The target is a DUF5611 domain-containing protein.

Target sequence: MQEYKLKRGFKPETDRIHECLKEAFPSEIKEEDGKFVTSYGVLSKITVWIEGKKLAVDTESDTSMTDDELILDSNKRFRDFLYAATGYTAKERLKQAKKEVSK

Starting nanobody, numbered sequentially along the chain: EVQLVESGGGVVQPGGSLRLSCAASGFSVGKSIMYWYRQAAGIERELIARITSSGSTDYVDSVKGRFTISRDNSENTMYLQMNSLRAEDTGLYYCAKPSPRMVVDGIDFIWGQGTLVTVSS

Predicted structure:
Amino acid sequence: MQEYKLKRGFKPETDRIHECLKEAFPSEIKEEDGKFVTSYGVLSKITVWIEGKKLAVDTESDTSMTDDELILDSNKRFRDFLYAATGYTAKERLKQAKKEVSK
Amino acid sequence: EVQLVESGGGVVQPGGSLRLSCAASGFSVGKSIMYWYRQAAGIERELIARITSSGSTDYVDSVKGRFTISRDNSENTMYLQMNSLRAEDTGLYYCAKPSPRMVVDGIDFIWGQGTLVTVSS
Repeated sequence: MQEYKLKRGFKPETDRIHECLKEAFPSEIKEEDGKFVTSYGVLSKITVWIEGKKLAVDTESDTSMTDDELILDSNKRFRDFLYAATGYTAKERLKQAKKEVSK
Repeated sequence: EVQLVESGGGVVQPGGSLRLSCAASGFSVGKSIMYWYRQAAGIERELIARITSSGSTDYVDSVKGRFTISRDNSENTMYLQMNSLRAEDTGLYYCAKPSPRMVVDGIDFIWGQGTLVTVSS
């Protein structure tokens, strides 16, 4: 499970996160216990929810996947989701994660 | 177990040539997307070339026309032919492939240990 900060103007609202997930992944989204659950490609399970003022994401991977094009597409869609939901780029999110570890 | 082992690095003069090899095990090179990256001292690894599962190739502008990525499926090996080498091509050269393991912000790559190329004037 990973928590992501939301940039100013990117509100911690479940309906907005649901739309971000729907735009990023073509798969059906189920709501379970106040969380949104879907899957795509190498990501056998994607669970997203709002935790306080942050985006919480849990992922499971099919580590036996050998279709590199699908692996790469899964990754691109996941990064697109995180960008749409958080407003931060991958570089900015990596910098935030490094700052948390160095505390 | 997926493993990548680079070889063929060395010291060459500007204008010279080298051929790097990336020996693969645990998967088929011919069905994979694979990459060459390089890293100069004090700099992030940079992508230089890619070969897709269909055999299509892409290069960054700085190496286009000088470097050729290829593979030999019977040897399960990817190659990088480097011609017209320049001092700025000096660095540690890595091959890589996508990993199905997800990390903090995307996909993990499987890397080799690297092979050193030194272009000395």

Nothing here is measured; every structure and every effect on binding is a computed prediction.

## Variant 1

What do lysine in place of Ser53, histidine in place of Arg101 and arginine in place of Gly106 do to binding? These nanobody residues start out grazing the target's Glu69, Ser61, Asn75 and Phe78.

Result: Predicted binding holds steady, so the starting nanobody remains the parent, the design each variant is made from. His101 settles against target Thr63, but these positions seem peripheral.

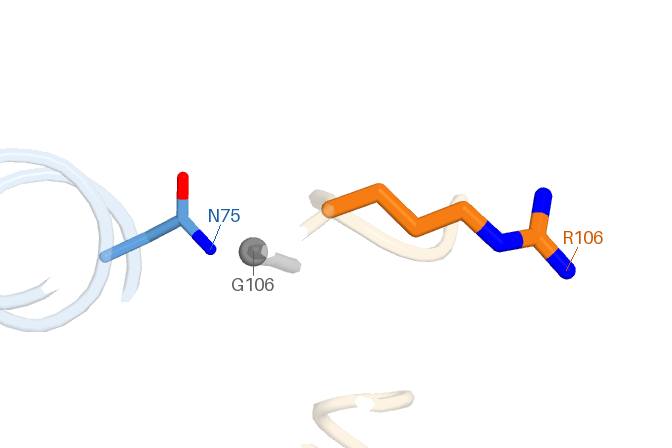
Arginine (orange) in place of Gly106 (gray), beside target Asn75 (blue). Throughout, dashed lines are the polar contacts of just the one model drawn; the discussion ignores those that don't recur across predictions.

## Variant 2

What is the net effect of asparagine in place of both Ile33 and Val104, and glutamine in place of Ile107? Ile33 touches target Asp68, Glu69 and Leu72; Val104, target Gln2 and Tyr4; Ile107, target Ile71 and Asn75.

Result: A large predicted loss, with no reliable binding pose. Polar amides probably substitute poorly for hydrophobic packing.

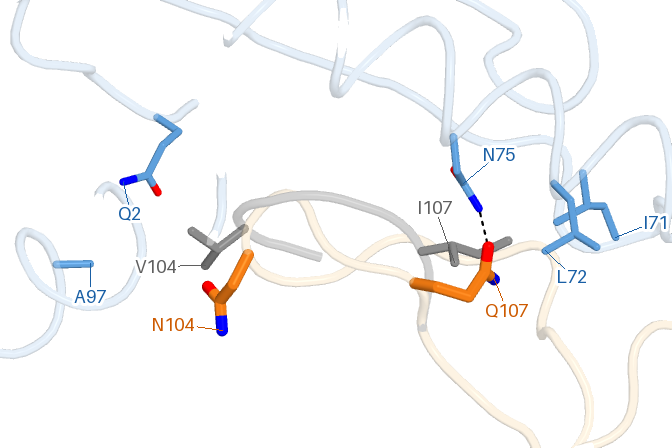
Asparagine at 104 and glutamine at 107, near target Gln2, Ile71 and Asn75.

## Variant 3

Is arginine in place of both Ser53 and Pro100, with leucine in place of Ile107, bad news? Pro100 meets target Thr63 and Ile71 and makes a backbone hydrogen bond to target Ser61.

Result: Yes, modelled binding suffers badly, and no convincing complex forms. Arginine may be too bulky for proline's niche.

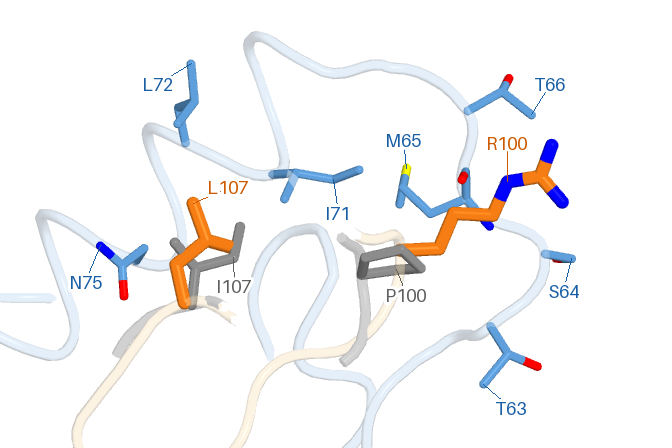
Arginine at 100 and leucine at 107, near target Thr63, Ile71 and Asn75.

## Variant 4

Does lysine in place of Ile33, with asparagine in place of both Pro100 and Met102, compromise binding? All three make packing contacts, Met102 with target Leu43 and Phe78.

Result: Yes, severely, by prediction. The nanobody cannot be placed with confidence, plausibly because three nonpolar contacts turn polar together.

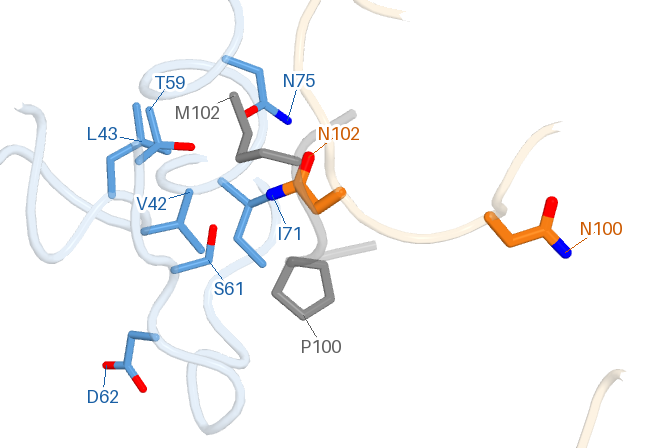
Asparagines at 100 and 102, near target Leu43, Ser61 and Ile71.

## Variant 5

What happens to affinity with threonine in place of Ser28, leucine in place of Pro98 and histidine in place of Val104? Ser28 has no steady partner, Pro98 lies against target Asp68 and Leu72, and Val104 meets target Gln2 and Tyr4.

Result: Predicted affinity rises, and this variant becomes the parent. Leu98 keeps proline's partners, His104 only brushes target Gln2, and two packing contacts elsewhere lapse. The contacts do not explain the gain.

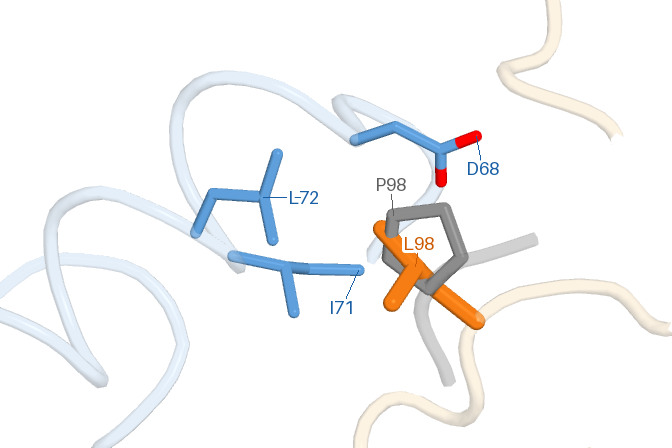
Leucine in place of Pro98, near target Asp68, Ile71 and Leu72.

## Variant 6

Verdict on glycine in place of Ser32, phenylalanine in place of Leu98 and leucine in place of Pro100? Ser32 skims target Asp68, which Leu98 also contacts, while Pro100 meets target Ser61 and Thr63.

Result: Strongly detrimental in the model, leaving no dependable pose. Larger side chains at 98 and 100 may crowd the interface.

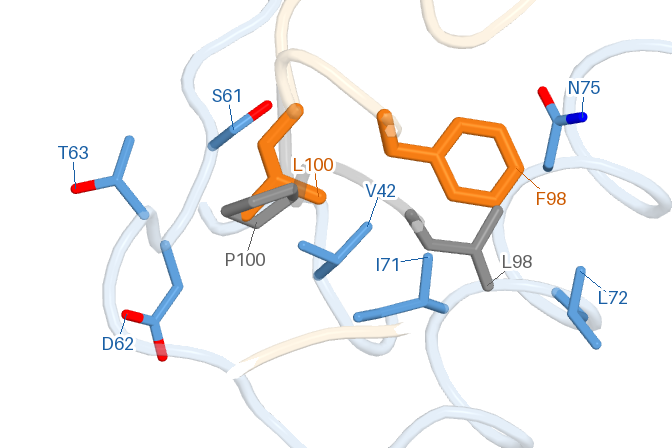
Leucine at 100 and phenylalanine at 98, near target Thr63 and Leu72.

## Variant 7

What does tyrosine in place of both Leu98 and Arg101, with valine in place of Ile107, do to binding? The outgoing residues chiefly contact target Asp68, Leu72 and Asn75.

Result: Predicted binding weakens sharply, and the pose becomes uncertain. Again, a ring may not fit at 98.

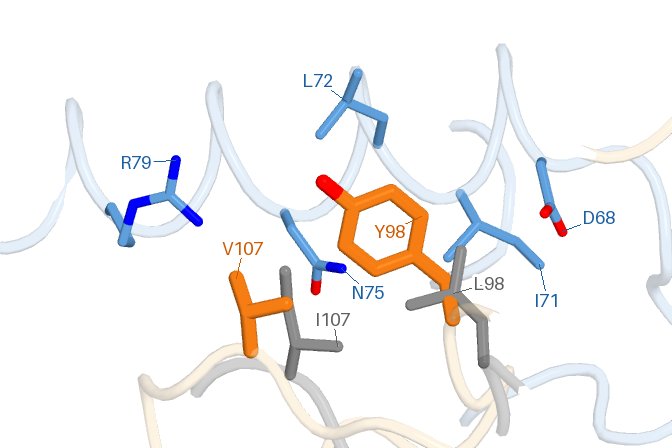
Tyrosine at 98 and valine at 107, near target Asp68, Leu72 and Asn75.

## Variant 8

What is the net effect of phenylalanine in place of Val29, leucine in place of Met102 and glutamine in place of Gly106? Val29 lacks a stable contact, Met102 nestles against target Leu43, Asn75 and Phe78, and Gly106 hydrogen-bonds to that asparagine.

Result: No net effect is predicted, and the parent stays. Leu102 retains target Leu43 and Asn75, apparently packing well enough, while Gln106 makes only glancing contacts.

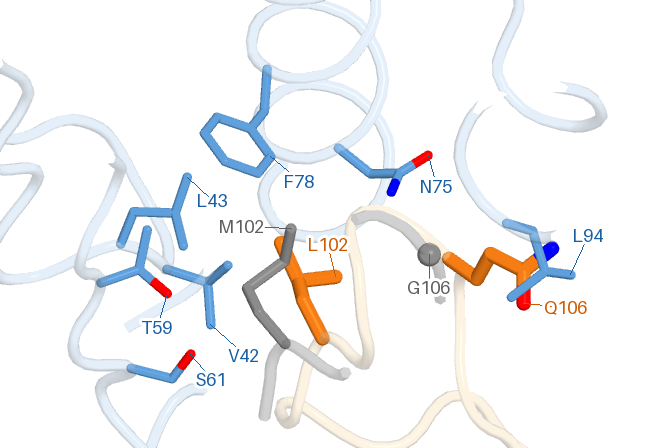
Leucine at 102 and glutamine at 106, near target Leu43, Asn75 and Leu94.

## Variant 9

Are proline in place of Ser32, isoleucine in place of Leu98 and alanine in place of Pro100 bad news? The old residues touch target Asp68, Leu72, Ser61 and Thr63.

Result: Yes, computed binding suffers. Ile98 and Ala100 still pack, but the hydrogen bond to target Ser61 disappears, as does the salt bridge from nanobody Lys97 to target Asp68, which may explain the decline.

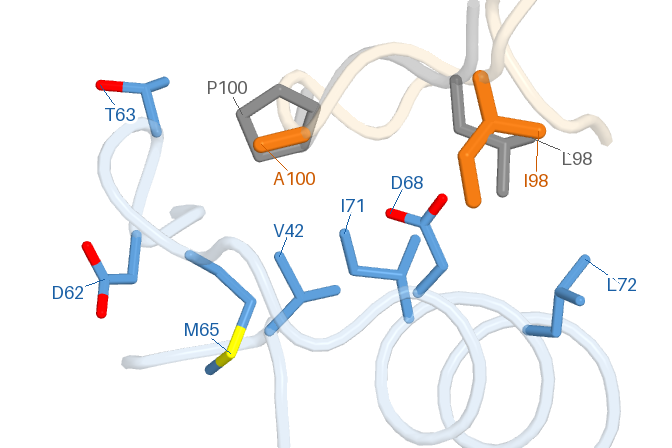
Alanine at 100 and isoleucine at 98, near target Thr63, Met65 and Asp68.

## Variant 10

Do threonine in place of Pro100, proline in place of Gly106 and valine in place of Ile107 compromise binding? Pro100 engages target Ser61 and Thr63; the other two engage target Asn75.

Result: Yes, heavily, in the model. The nanobody sits differently, with Thr100 lacking a steady partner and Pro106 against target Leu94. Relocating a proline probably reshapes this loop, CDR3.

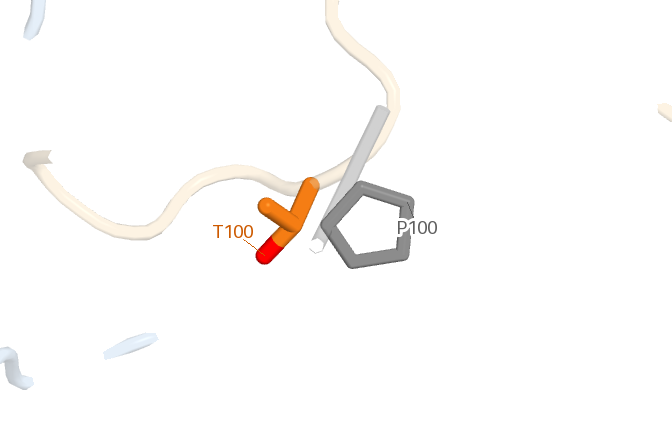
Threonine in place of Pro100, with the parent laid onto the variant's pose.

## Variant 11

What happens to affinity with threonine in place of Ser99, glutamine in place of Gly106 and valine in place of Ile107? Ser99 grazes target Ile71, while the others contact target Asn75.

Result: Predicted affinity rises greatly, making this the new parent. Gln106 hydrogen-bonds to target Arg79, and nanobody Asp105 gains backbone hydrogen bonds to target Asn75 and Arg79. Both Gln106 and Val107 appear earlier without a gain, so the combination probably matters.

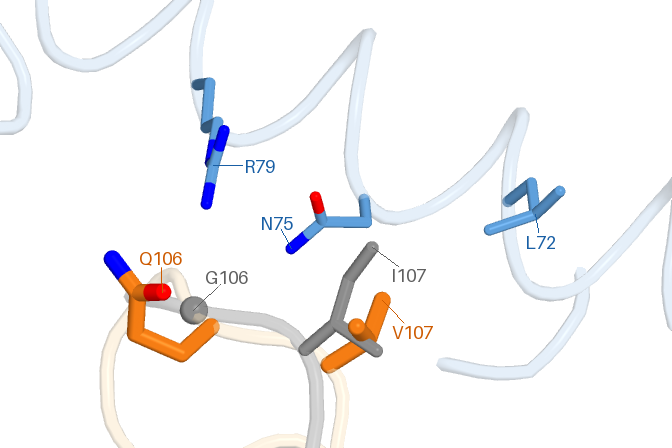
Valine at 107 and glutamine at 106, near target Leu72, Asn75 and Arg79.

## Variant 12

Verdict on histidine in place of Ile33, asparagine in place of Thr52 and leucine in place of His104? Ile33 covers target Asp68, Glu69 and Leu72, Thr52 brushes that glutamate, and His104 hydrogen-bonds to target Gln2.

Result: Highly detrimental by prediction, with no credible pose. Disturbed packing at 33 or the lost hydrogen bond at 104 could be responsible.

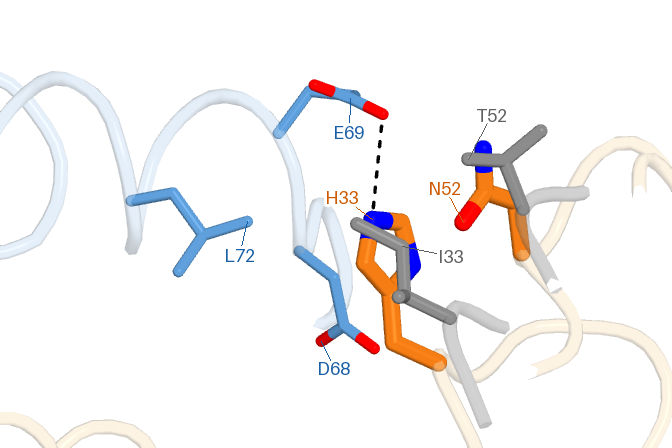
Histidine at 33 and asparagine at 52, near target Asp68, Glu69 and Leu72.

## Variant 13

What do arginine in place of Thr52, serine in place of Arg101 and leucine in place of Met102 do to binding? The first two positions skim target Glu69 and Ser61; Met102 contacts target Leu43, Asn75 and Phe78.

Result: Nothing notable is predicted, so the parent stands. Leu102 again packs, and Arg52 forms a salt bridge with target Glu69, perhaps too exposed to add much.

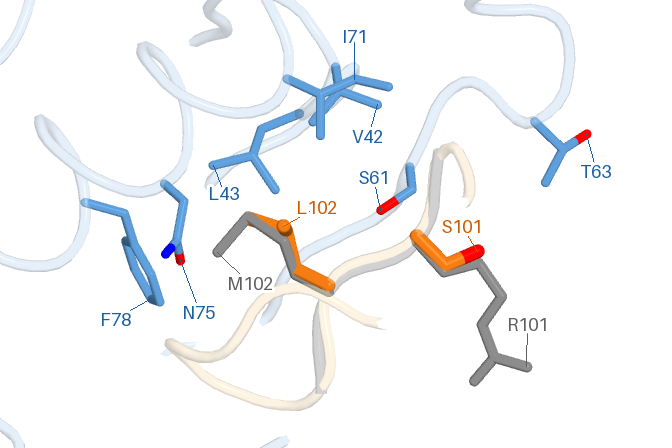
Leucine at 102 and serine at 101, near target Val42, Leu43 and Ser61.

## Variant 14

What is the net effect of lysine in place of Ile33, tyrosine in place of His104 and threonine in place of Val107? Their current target partners include Leu72, Gln2 and Asn75, respectively.

Result: A steep predicted loss, without a trustworthy pose. Despite the acidic target residues nearby, position 33 may need hydrophobic packing more than positive charge.

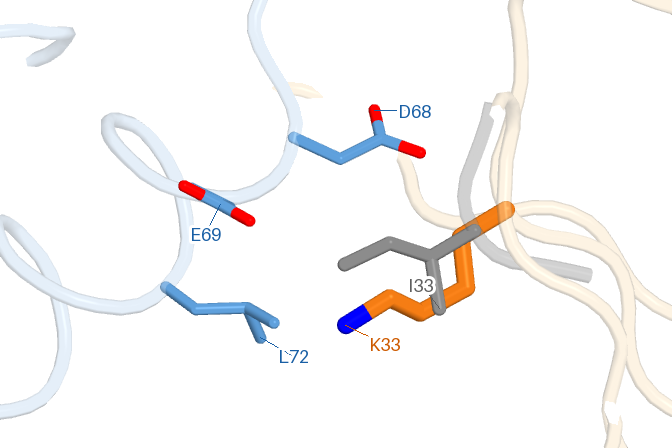
Lysine in place of Ile33, near target Asp68, Glu69 and Leu72.

## Variant 15

Are alanine in place of Ser32, proline in place of Leu98 and serine in place of Thr99 bad news? These positions lie along target Asp68, Ile71 and Leu72.

Result: Yes, expected binding falls. Local contacts persist, but nanobody Asp105 and Gln106 lose their hydrogen bonds to target Arg79, suggesting that one end of CDR3 positions the other.

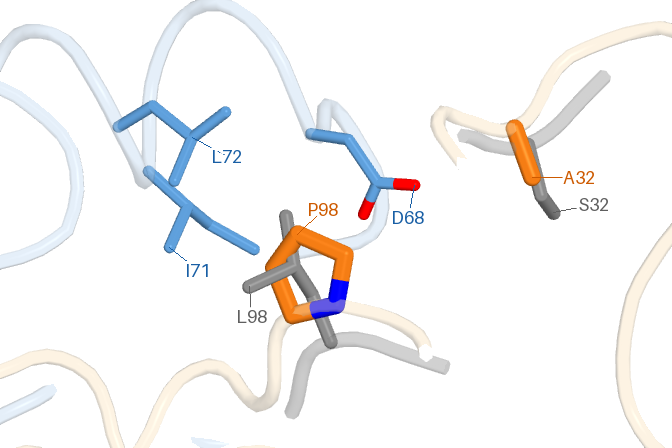
Proline at 98 and alanine at 32, near target Asp68 and Leu72.

## Variant 16

Do valine in place of His104, asparagine in place of Gln106 and isoleucine in place of Val107 compromise binding? The old residues engage target Gln2, Arg79 and Asn75, respectively.

Result: Yes, predicted binding drops steeply. Ile107 still packs, but the hydrogen bonds to target Gln2 and Arg79 vanish. Valine's side chain cannot make one, and asparagine may be too short.

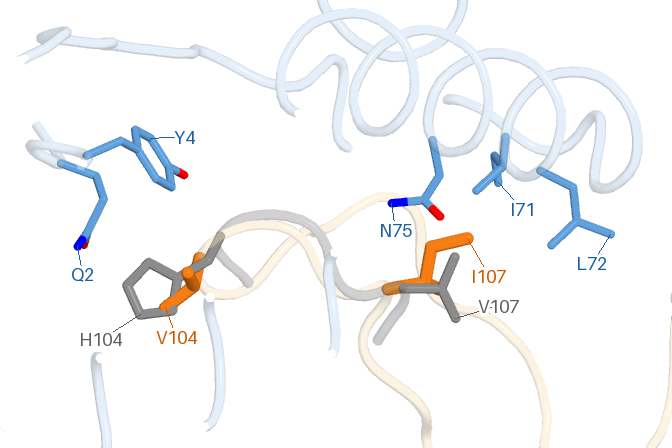
Isoleucine at 107 and valine at 104, near target Gln2, Tyr4 and Asn75.

## Variant 17

What happens to affinity with tyrosine in place of Arg50, isoleucine in place of Leu98 and valine in place of Pro100? Arg50 grazes target Leu72, Leu98 rests on it, and Pro100 meets target Thr63 and Met65.

Result: Modelled affinity plunges, and no clear pose emerges. Side chains branching close to the backbone may distort CDR3.

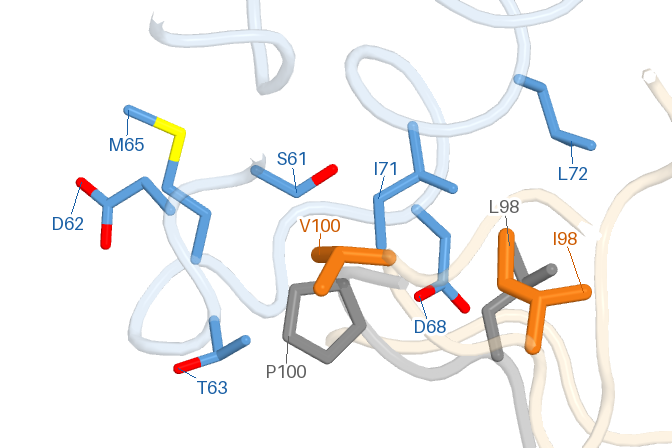
Valine at 100 and isoleucine at 98, near target Thr63, Met65 and Leu72.

## Variant 18

Verdict on lysine in place of Ile33, with histidine in place of both Leu98 and Met102? The first two share target Asp68 and Leu72; Met102 reaches target Leu43 and Phe78.

Result: Very detrimental in the prediction, which cannot settle on a pose. Polar groups likely suit these largely hydrophobic patches poorly.

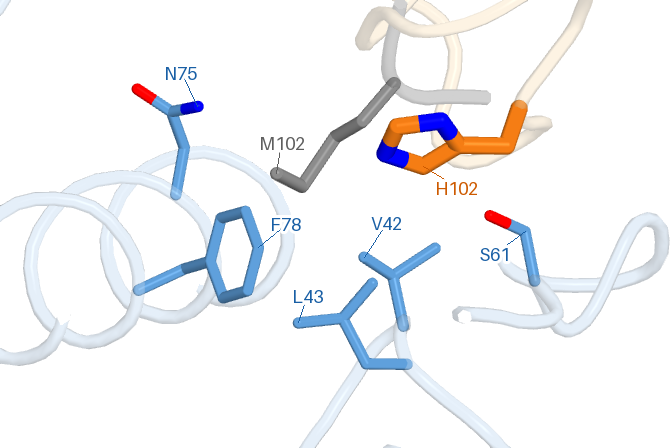
Histidine in place of Met102, laid onto the parent's pose near target Leu43 and Phe78.

## Variant 19

What do serine in place of Tyr35, valine in place of Leu98 and tyrosine in place of Arg101 do to binding? Leu98 contacts target Asp68 and Leu72; the others lightly touch target Leu72 and Ser61.

Result: Predicted binding weakens greatly. Val98 keeps leucine's partners, yet nanobody Pro100 loses target Met65 and Gln106 its bond to target Arg79, possibly because smaller residues support the loop less well.

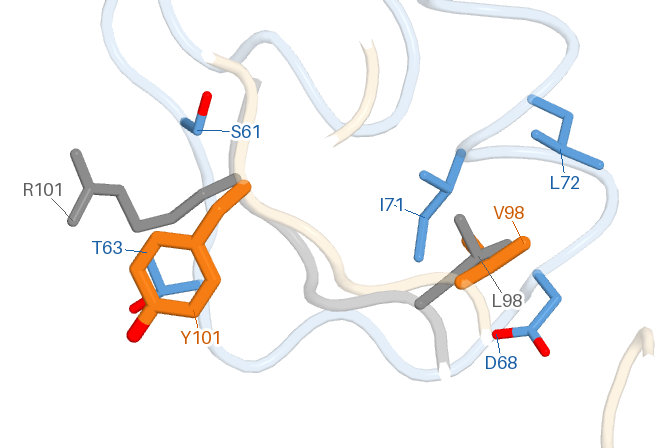
Valine at 98 and tyrosine at 101, near target Thr63, Asp68 and Leu72.

## What the target asks for

Variant 11 is the best design, predicted to bind far better than the start, with moderate confidence in its interface. It carries Thr28, Leu98, Thr99, His104, Gln106 and Val107.

Final sequence: EVQLVESGGGVVQPGGSLRLSCAASGFTVGKSIMYWYRQAAGIERELIARITSSGSTDYVDSVKGRFTISRDNSENTMYLQMNSLRAEDTGLYYCAKLTPRMVHDQVDFIWGQGTLVTVSS

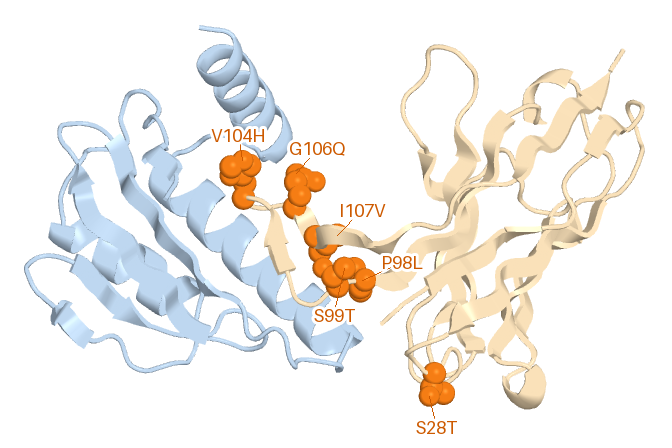
The final complex, target pale blue and nanobody pale orange, with mutated side chains as orange spheres.

Because mutations always come in threes, single-position preferences are inferences. The predictions favor nonpolar, nonaromatic side chains on the nanobody: Ile33 and Leu98 against the target helix bearing Asp68 and Leu72, Pro100 against target Thr63 and Met65, and methionine or leucine at 102 against target Leu43.

Around that core, they favor hydrogen bonds from His104 to target Gln2 and from Gln106 to target Arg79, with Val107 against target Asn75. Nanobody Lys97 and Asp105, never mutated, form salt bridges with target Asp68 and Arg93.

The predictions argue against polar residues at 33 or 102, aromatic rings at 98, replacing Pro100, and changes that break the hydrogen bonds to target Arg79.